# An antibody Fv against an XRE family transcriptional regulator

The starting design is an antibody Fv that sits against helices and loops of an XRE family transcriptional regulator from Enhydrobacter aerosaccus. VH supplies most of the interface, with help from VL, on a surface rich in arginine and lysine.

Target, possibly one domain of the protein: MDMRKLVGRNVRRIRLKKGLTQEKLVDISGFSQQYISGLEQGNRNPTVVTVYEIANALGVSHLDLLRPPKRR

Starting design: VH: EVQLQQSGPGLVKPSQTLSLTCAISGDSITSEVVPWNWIRQSPSRGLEWLGRTFYFQRWWNDYAVSVKSRITINPDTSKNQFSLQLNSVTPEDTAVYYCARFEPYDDGYYVTIGSVVWGQGTMVTVSS VL: QAVVTQPASVSGSPGQSITISCTGTSSNLGDGHPVSWYQQHPGKAPKLIIYENSERPSGISYRFSGSKSGNTASLTISGLQAEDEANYYCSSYENYGSFGGGTKVTVL

Predicted complex (target, then binder):
Amino acid sequence: MDMRKLVGRNVRRIRLKKGLTQEKLVDISGFSQQYISGLEQGNRNPTVVTVYEIANALGVSHLDLLRPPKRR
Amino acid sequence: EVQLQQSGPGLVKPSQTLSLTCAISGDSITSEVVPWNWIRQSPSRGLEWLGRTFYFQRWWNDYAVSVKSRITINPDTSKNQFSLQLNSVTPEDTAVYYCARFEPYDDGYYVTIGSVVWGQGTMVTVSS
Amino acid sequence: QAVVTQPASVSGSPGQSITISCTGTSSNLGDGHPVSWYQQHPGKAPKLIIYENSERPSGISYRFSGSKSGNTASLTISGLQAEDEANYYCSSYENYGSFGGGTKVTVL
Repeated sequence: MDMRKLVGRNVRRIRLKKGLTQEKLVDISGFSQQYISGLEQGNRNPTVVTVYEIANALGVSHLDLLRPPKRR
Repeated sequence: EVQLQQSGPGLVKPSQTLSLTCAISGDSITSEVVPWNWIRQSPSRGLEWLGRTFYFQRWWNDYAVSVKSRITINPDTSKNQFSLQLNSVTPEDTAVYYCARFEPYDDGYYVTIGSVVWGQGTMVTVSS
Repeated sequence: QAVVTQPASVSGSPGQSITISCTGTSSNLGDGHPVSWYQQHPGKAPKLIIYENSERPSGISYRFSGSKSGNTASLTISGLQAEDEANYYCSSYENYGSFGGGTKVTVL
């Protein structure tokens, strides 16, 4: 299980559920466009603190970003 | 049951502003993560998404590139309504205009549109 | 100039199966971009018949099925009936209105 892909998929899924574009998430979170894009692609290894900050920006628990995605 | 009721004039002169309103019953316009959309349909272009407004911590808008310079979509929380204003219309803006509530569905893997409520449609003709 | 491409028309005889394609790019129809399908009869608002590539909302006949492979989504109508004559549109969620140009289905 690749935790970077897991977190990235959850960030993208929850962002879309909240109606946000990446640009809007950038605006809310203060992270760069490049960081958010890379994070969602699974190309970043975020710290625990970064996961918490992204979750706060999305209005969810950091546990929701770490939850394994349901297959299908 | 959520219902959308549209109102506004069906005839607009070229160069004027097209204005429509969509009244919401059975839900609040401030329902978080629920996008409130305008879509139009003409015989030549089919269904065309124009834009949306939605509430998440604050109000946000998204507009289609094709109309971004001319469009405004505004919520009115006191009336539980949202509006469409399209400036500088031409006969090419003649279409049936729909408001729509797109409800997201999250299955834990994908997010998609899980249900849609449409307004009744308003035929708007742009003609002198 | 739709972001995704559908054939303009498809026809079939009653009882047959037909398939409507919806083709895009990896950025609008590829992995992570679930597709919805809408049916529209003349004079009526569109009706959601498939979401999440292949799921049917409550009240939608099992005759309608959807799939997606690569950058192409497909809607299949089996057991074609006269009431299936309508326009069909595909759409991708992320772009909120990346509707295909629509496909007119004719029942012969």

Numbering is sequential along each chain. All structures and effects on binding are computed, not measured, and may be mistaken. Each design modifies the running best, initially the starting design.

## The VH loops and the target's charged face

What happens with VH Arg58 to Asn and VH Pro104 to Ser? Arg58 forms a salt bridge with target Asp27, and Pro104 grazes target Lys17.

Result: Predicted affinity decreases sharply. Asn58 makes no lasting contact, Ser104 still grazes Lys17, and VH Gly108 loses its backbone hydrogen bond to target Lys70. The missing bridge is a plausible cause, though losing proline may also loosen CDR-H3.

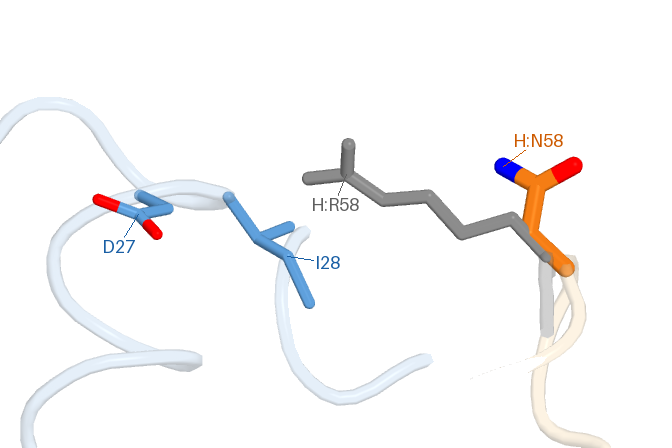
VH Arg58 to Asn near target Asp27 and Ile28, with the old side chain gray, the new one orange and the target blue. Throughout, dashed lines are the polar contacts of just the one model drawn; the description keeps to bonds found in a majority of the models.

How does VH Arg52 to Gln fare? The arginine hydrogen-bonds to the backbone of target Gly19.

Result: The replacement is predicted to be deleterious. Glutamine only brushes Gly19, probably being too short to keep the bond, and the link from VH Gly108 to target Lys70 also goes.

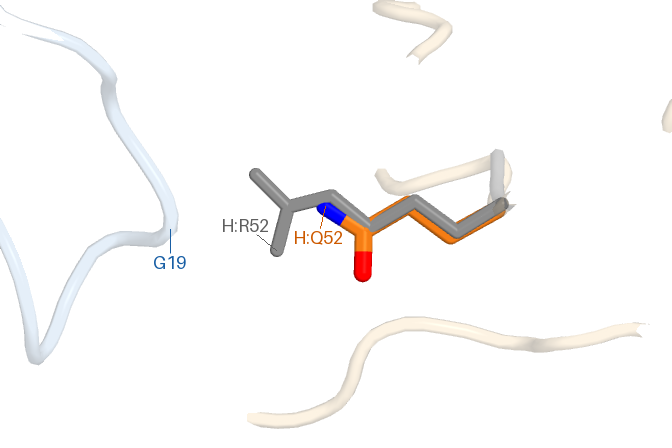
VH Arg52 to Gln beside target Gly19.

What does VH Asp106 to Val do? The aspartate lies against target Arg13 and Lys17, forming salt bridges with both.

Result: Predicted affinity decreases greatly. The complex cannot be modelled reliably, so the new contacts are unknown. Removing a negative charge from beside two positive ones likely costs an anchor.

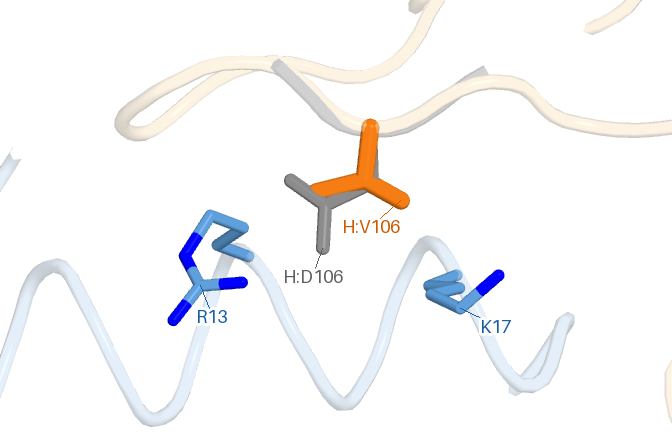
VH Asp106 to Val with target Arg13 and Lys17.

## The VL loops and CDR-H1

What follows from VL Gly32 to Ser? The glycine's backbone hydrogen-bonds to target Arg12.

Result: This is predicted to be neutral, and the starting design remains the running best. Serine keeps the bond, which needs no particular side chain.

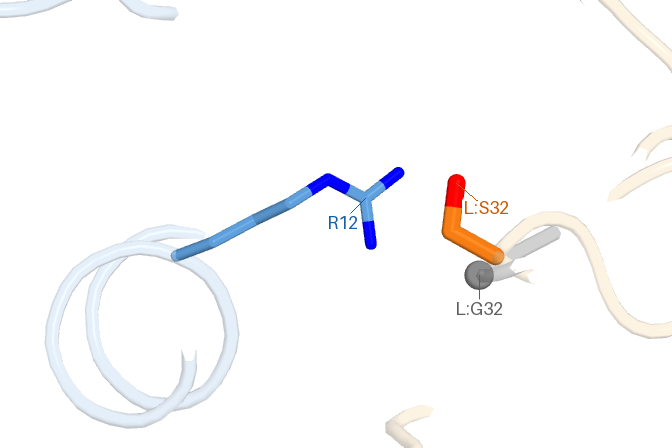
VL Gly32 to Ser beside target Arg12.

What about VH Val33 to Thr together with VL Gly32 to Asp? Val33 rests against target Lys17 and Lys18, while Gly32 has its bond to target Arg12.

Result: Predicted affinity increases, and this design becomes the running best. Asp32 forms a salt bridge with target Arg9, while Thr33 only skims Lys17. VH Tyr109 gains a backbone hydrogen bond to Arg9, and VL Tyr93 loses its bond to the backbone of target Leu16. The new charge pair may explain the gain, but neither replacement is tested alone.

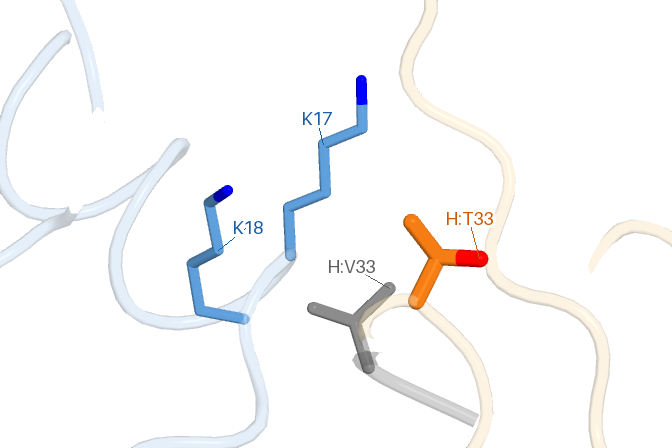
VH Val33 to Thr with target Lys17 and Lys18.

Does VL Asn95 to His change anything? This CDR-L3 asparagine has no persistent contact with the target.

Result: Predicted affinity is about the same, so the running best stands. Histidine does not engage the target either.

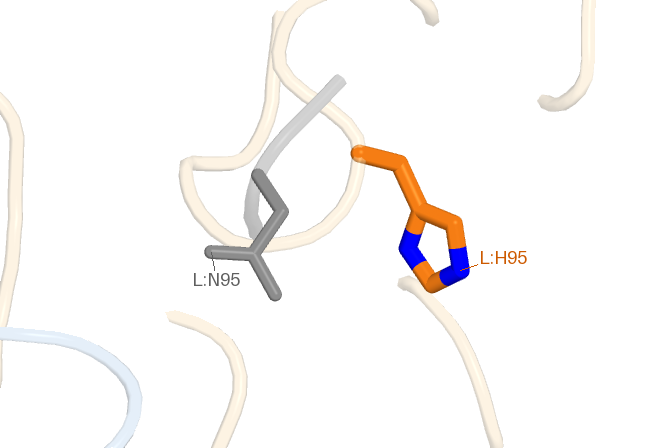
VL Asn95 to His, with the old binder laid onto the new pose and no target residue near enough to draw.

## The VH loops and the target's tail

What comes of VH Asp106 to Asn with VH Asp107 to Ser? Asp106 bridges to target Arg13 and Lys17, whereas Asp107 just reaches target Lys70.

Result: The pair is predicted to be strongly deleterious, and no dependable binding arrangement emerges. Asparagine keeps aspartate's approximate shape, which suggests that lost charge matters, although either position could contribute.

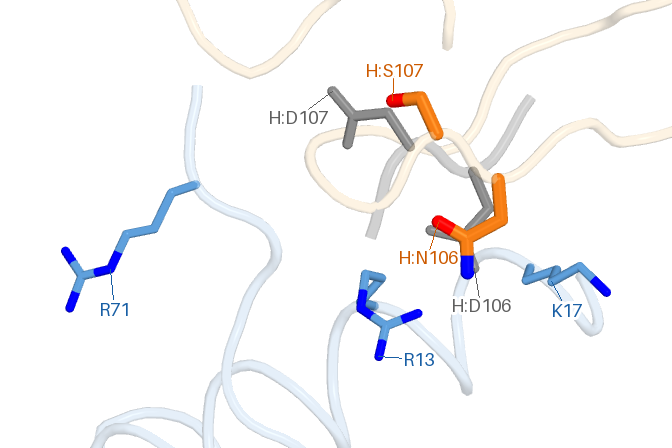
VH Asp106 to Asn and Asp107 to Ser with target Arg13, Lys17 and Arg71.

And VH Asp107 to Glu by itself? This lengthens the acid that lightly touches target Lys70.

Result: Predicted affinity decreases. Glutamate touches Lys70 just as lightly, while VH Trp60 loses contact with target Asp27 and VH Tyr109 loses its backbone bond to target Arg9. The extra length may shift the fit without earning a salt bridge.

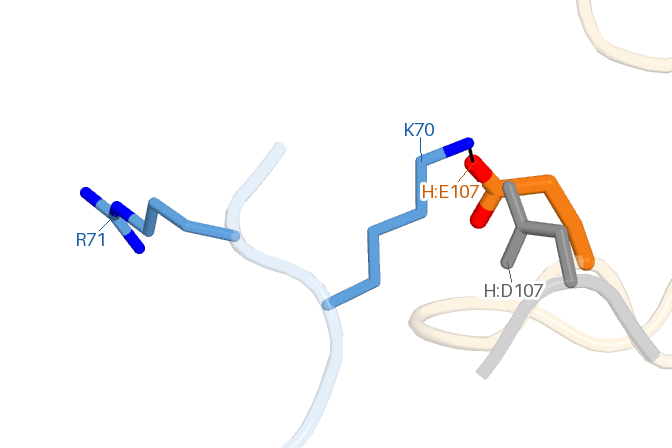
VH Asp107 to Glu near target Lys70 and Arg71.

How do VH Phe56 to Tyr and VH Gly108 to Glu fare together? Phe56 nestles against target Lys18, Leu20, Ile28 and Leu58. In the running best, Gly108 only brushes target Arg13, Pro69 and Lys70.

Result: The combination is predicted to be deleterious. Tyr56 keeps the packing and adds hydrogen bonds to the backbone of target Ala57, Leu58 and Gly59. Glu108 lies against Lys70 and bonds with it backbone to backbone. These added contacts do not explain the decline.

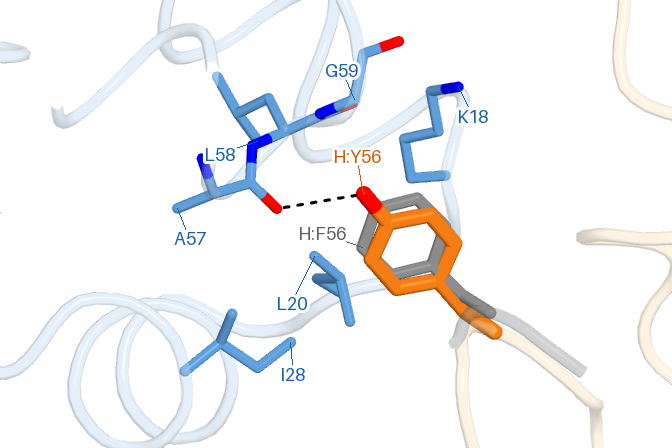
VH Phe56 to Tyr among target Lys18, Leu20, Ile28, Ala57, Leu58 and Gly59.

What is the effect of VH Pro35 to Leu? This CDR-H1 proline makes no sustained contact with the target.

Result: The replacement is predicted to be beneficial and joins the running best. Leucine itself only grazes target Gly19, but target Arg72 gains salt bridges with VH Asp107 and VL Glu52, plus contact with VH Tyr110. VH Tyr109 leaves target Arg71. The effect seems indirect, perhaps a resettling of the loops around the target's tail.

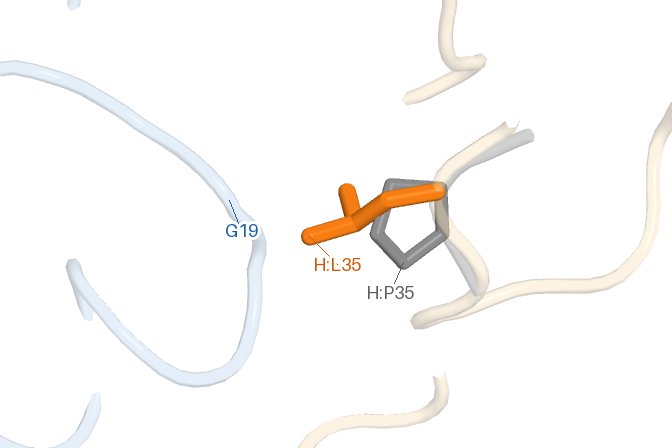
VH Pro35 to Leu near target Gly19.

## CDR-L2, CDR-H3 and their neighbours

What if the charge is reversed with VL Glu55 to Lys? In the running best, this glutamate forms a salt bridge with target Arg72.

Result: The reversal is predicted to be neutral and is not kept. Lysine finds no stable partner, but VL Glu94 gains a bridge to target Arg15, which may compensate.

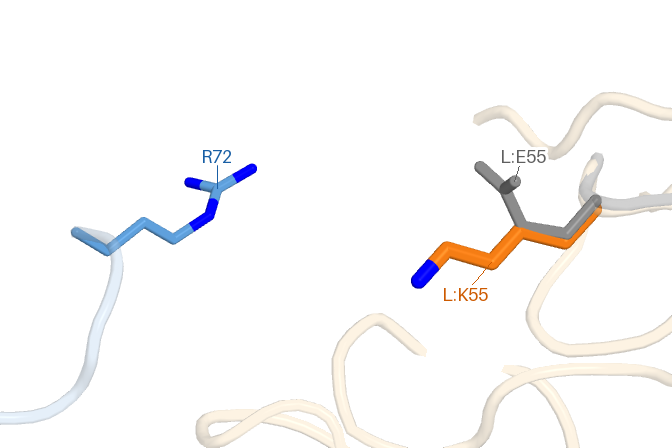
VL Glu55 to Lys near target Arg72.

Does VH Thr112 to Ser matter? The threonine sits in CDR-H3 without regularly meeting the target.

Result: Predicted affinity is essentially unchanged, and threonine stays. Serine also remains out of contact. Nearby changes may cancel: VH Tyr109 gains contact with target Pro69 and Arg71 but loses its backbone bond to target Arg9, and VH Tyr110 leaves target Arg72.

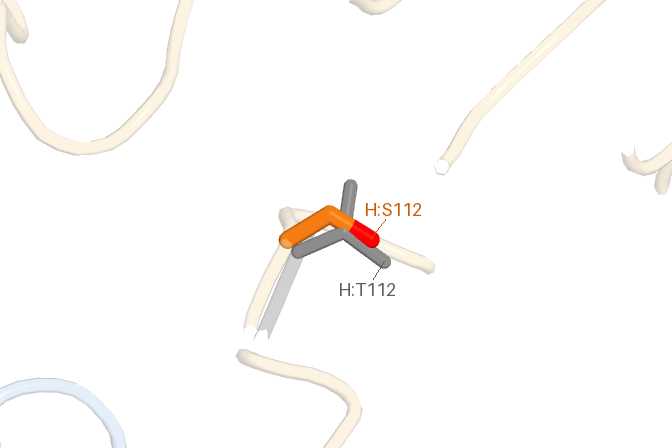
VH Thr112 to Ser, with no target residue close enough to draw.

How does VH Asp106 to Val fare in the present running best? Here the aspartate touches target Arg13 and Lys17 but forms a salt bridge only with Arg13.

Result: Predicted affinity again decreases steeply. Valine retains only the Lys17 contact, and neighbouring residues rearrange along the target's tail. This single replacement supports the inference that the site needs a negative charge.

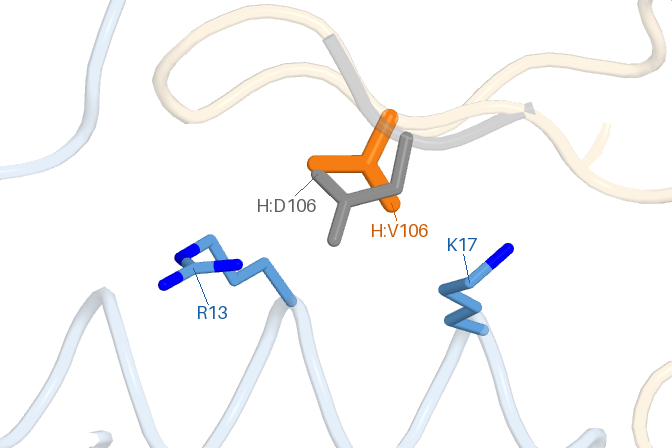
VH Asp106 to Val beside target Arg13 and Lys17.

What do VH Phe54 to Leu and VH Gly108 to Trp bring? Phe54 covers target Gly19, Leu20 and Lys24, and Gly108 shares a backbone hydrogen bond with target Lys70.

Result: Together they are predicted to be deleterious. Leu54 reaches only Gly19. Trp108 leans on target Arg67 and Lys70 without the backbone bond, and VH Asp107 loses its bridge to target Arg72. Reduced packing at 54, bulk at 108 or both could be responsible.

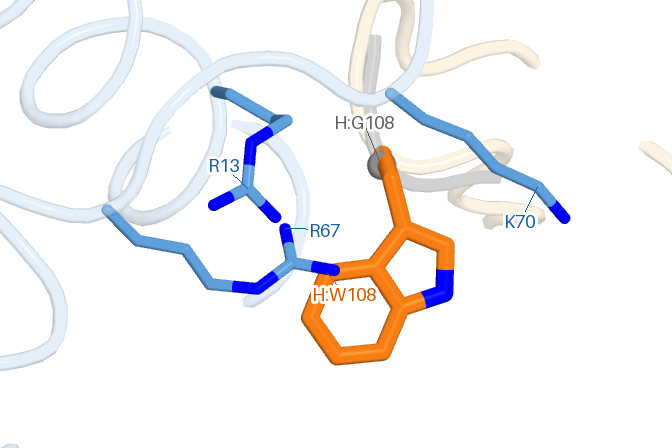
VH Gly108 to Trp with target Arg13, Arg67 and Lys70.

What about VH Tyr109 to Phe with VL Tyr96 to Leu? Tyr109 hydrogen-bonds to target Arg9 through both backbone and side chain, and lies against target Arg9, Lys70 and Arg72. Tyr96 touches target Thr21.

Result: The pair is predicted to be neutral and is not carried forward. Phe109 contacts target Arg9, Pro69 and Arg72 without the hydrogen bonds, Leu96 disengages, and VH Asp107 and VL Glu52 lose their bridges to Arg72. The contacts do not explain why this costs so little.

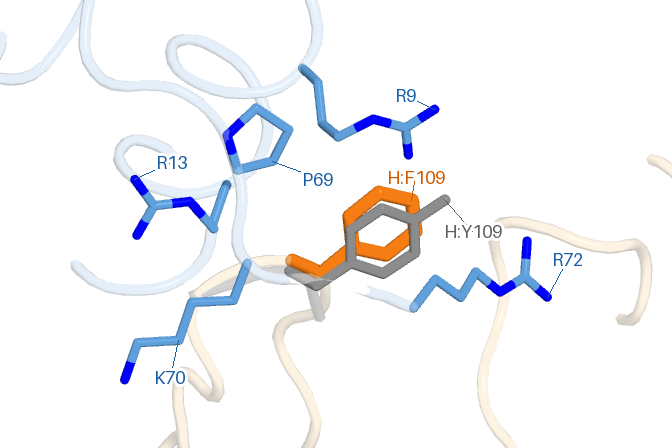
VH Tyr109 to Phe among target Arg9, Arg13, Pro69, Lys70 and Arg72.

## The whole interface

The best design overall carries VH Val33 to Thr, VH Pro35 to Leu and VL Gly32 to Asp. Its predicted affinity is far above that of the starting design, and its interface is modelled with confidence.

Final design: VH: EVQLQQSGPGLVKPSQTLSLTCAISGDSITSETVLWNWIRQSPSRGLEWLGRTFYFQRWWNDYAVSVKSRITINPDTSKNQFSLQLNSVTPEDTAVYYCARFEPYDDGYYVTIGSVVWGQGTMVTVSS VL: QAVVTQPASVSGSPGQSITISCTGTSSNLGDDHPVSWYQQHPGKAPKLIIYENSERPSGISYRFSGSKSGNTASLTISGLQAEDEANYYCSSYENYGSFGGGTKVTVL

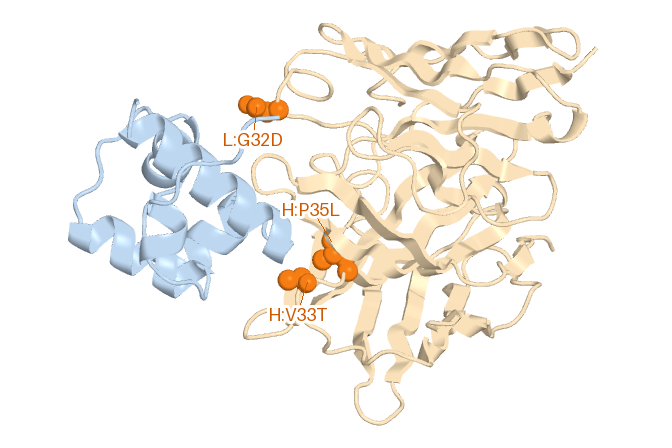
The final complex, with the target pale blue, the binder pale orange and the side chains that differ from the start as orange spheres.

What does this target want from a binder? The predictions favor acids facing its basic residues, above all VH Asp106 beside target Arg13 and Lys17. They prefer aspartate to glutamate at VH 107, and favor VL Asp32 near target Arg9, at least alongside VH Thr33. They also prefer leucine to proline at VH 35, despite its minimal contact.

In CDR-H2, they favor the long VH Arg52 for reaching the backbone of target Gly19. Paired replacements suggest, less firmly, keeping VH Arg58 opposite target Asp27, phenylalanines at VH 54 and 56 around target Leu20, and, in CDR-H3, a small glycine at VH 108.

The main things to avoid are removing the charge at VH 106, shortening the CDR-H2 arginines and possibly crowding VH 108. Individual salt bridges to target Arg72 appear more dispensable, and extra hydrogen bonds do not guarantee higher predicted affinity.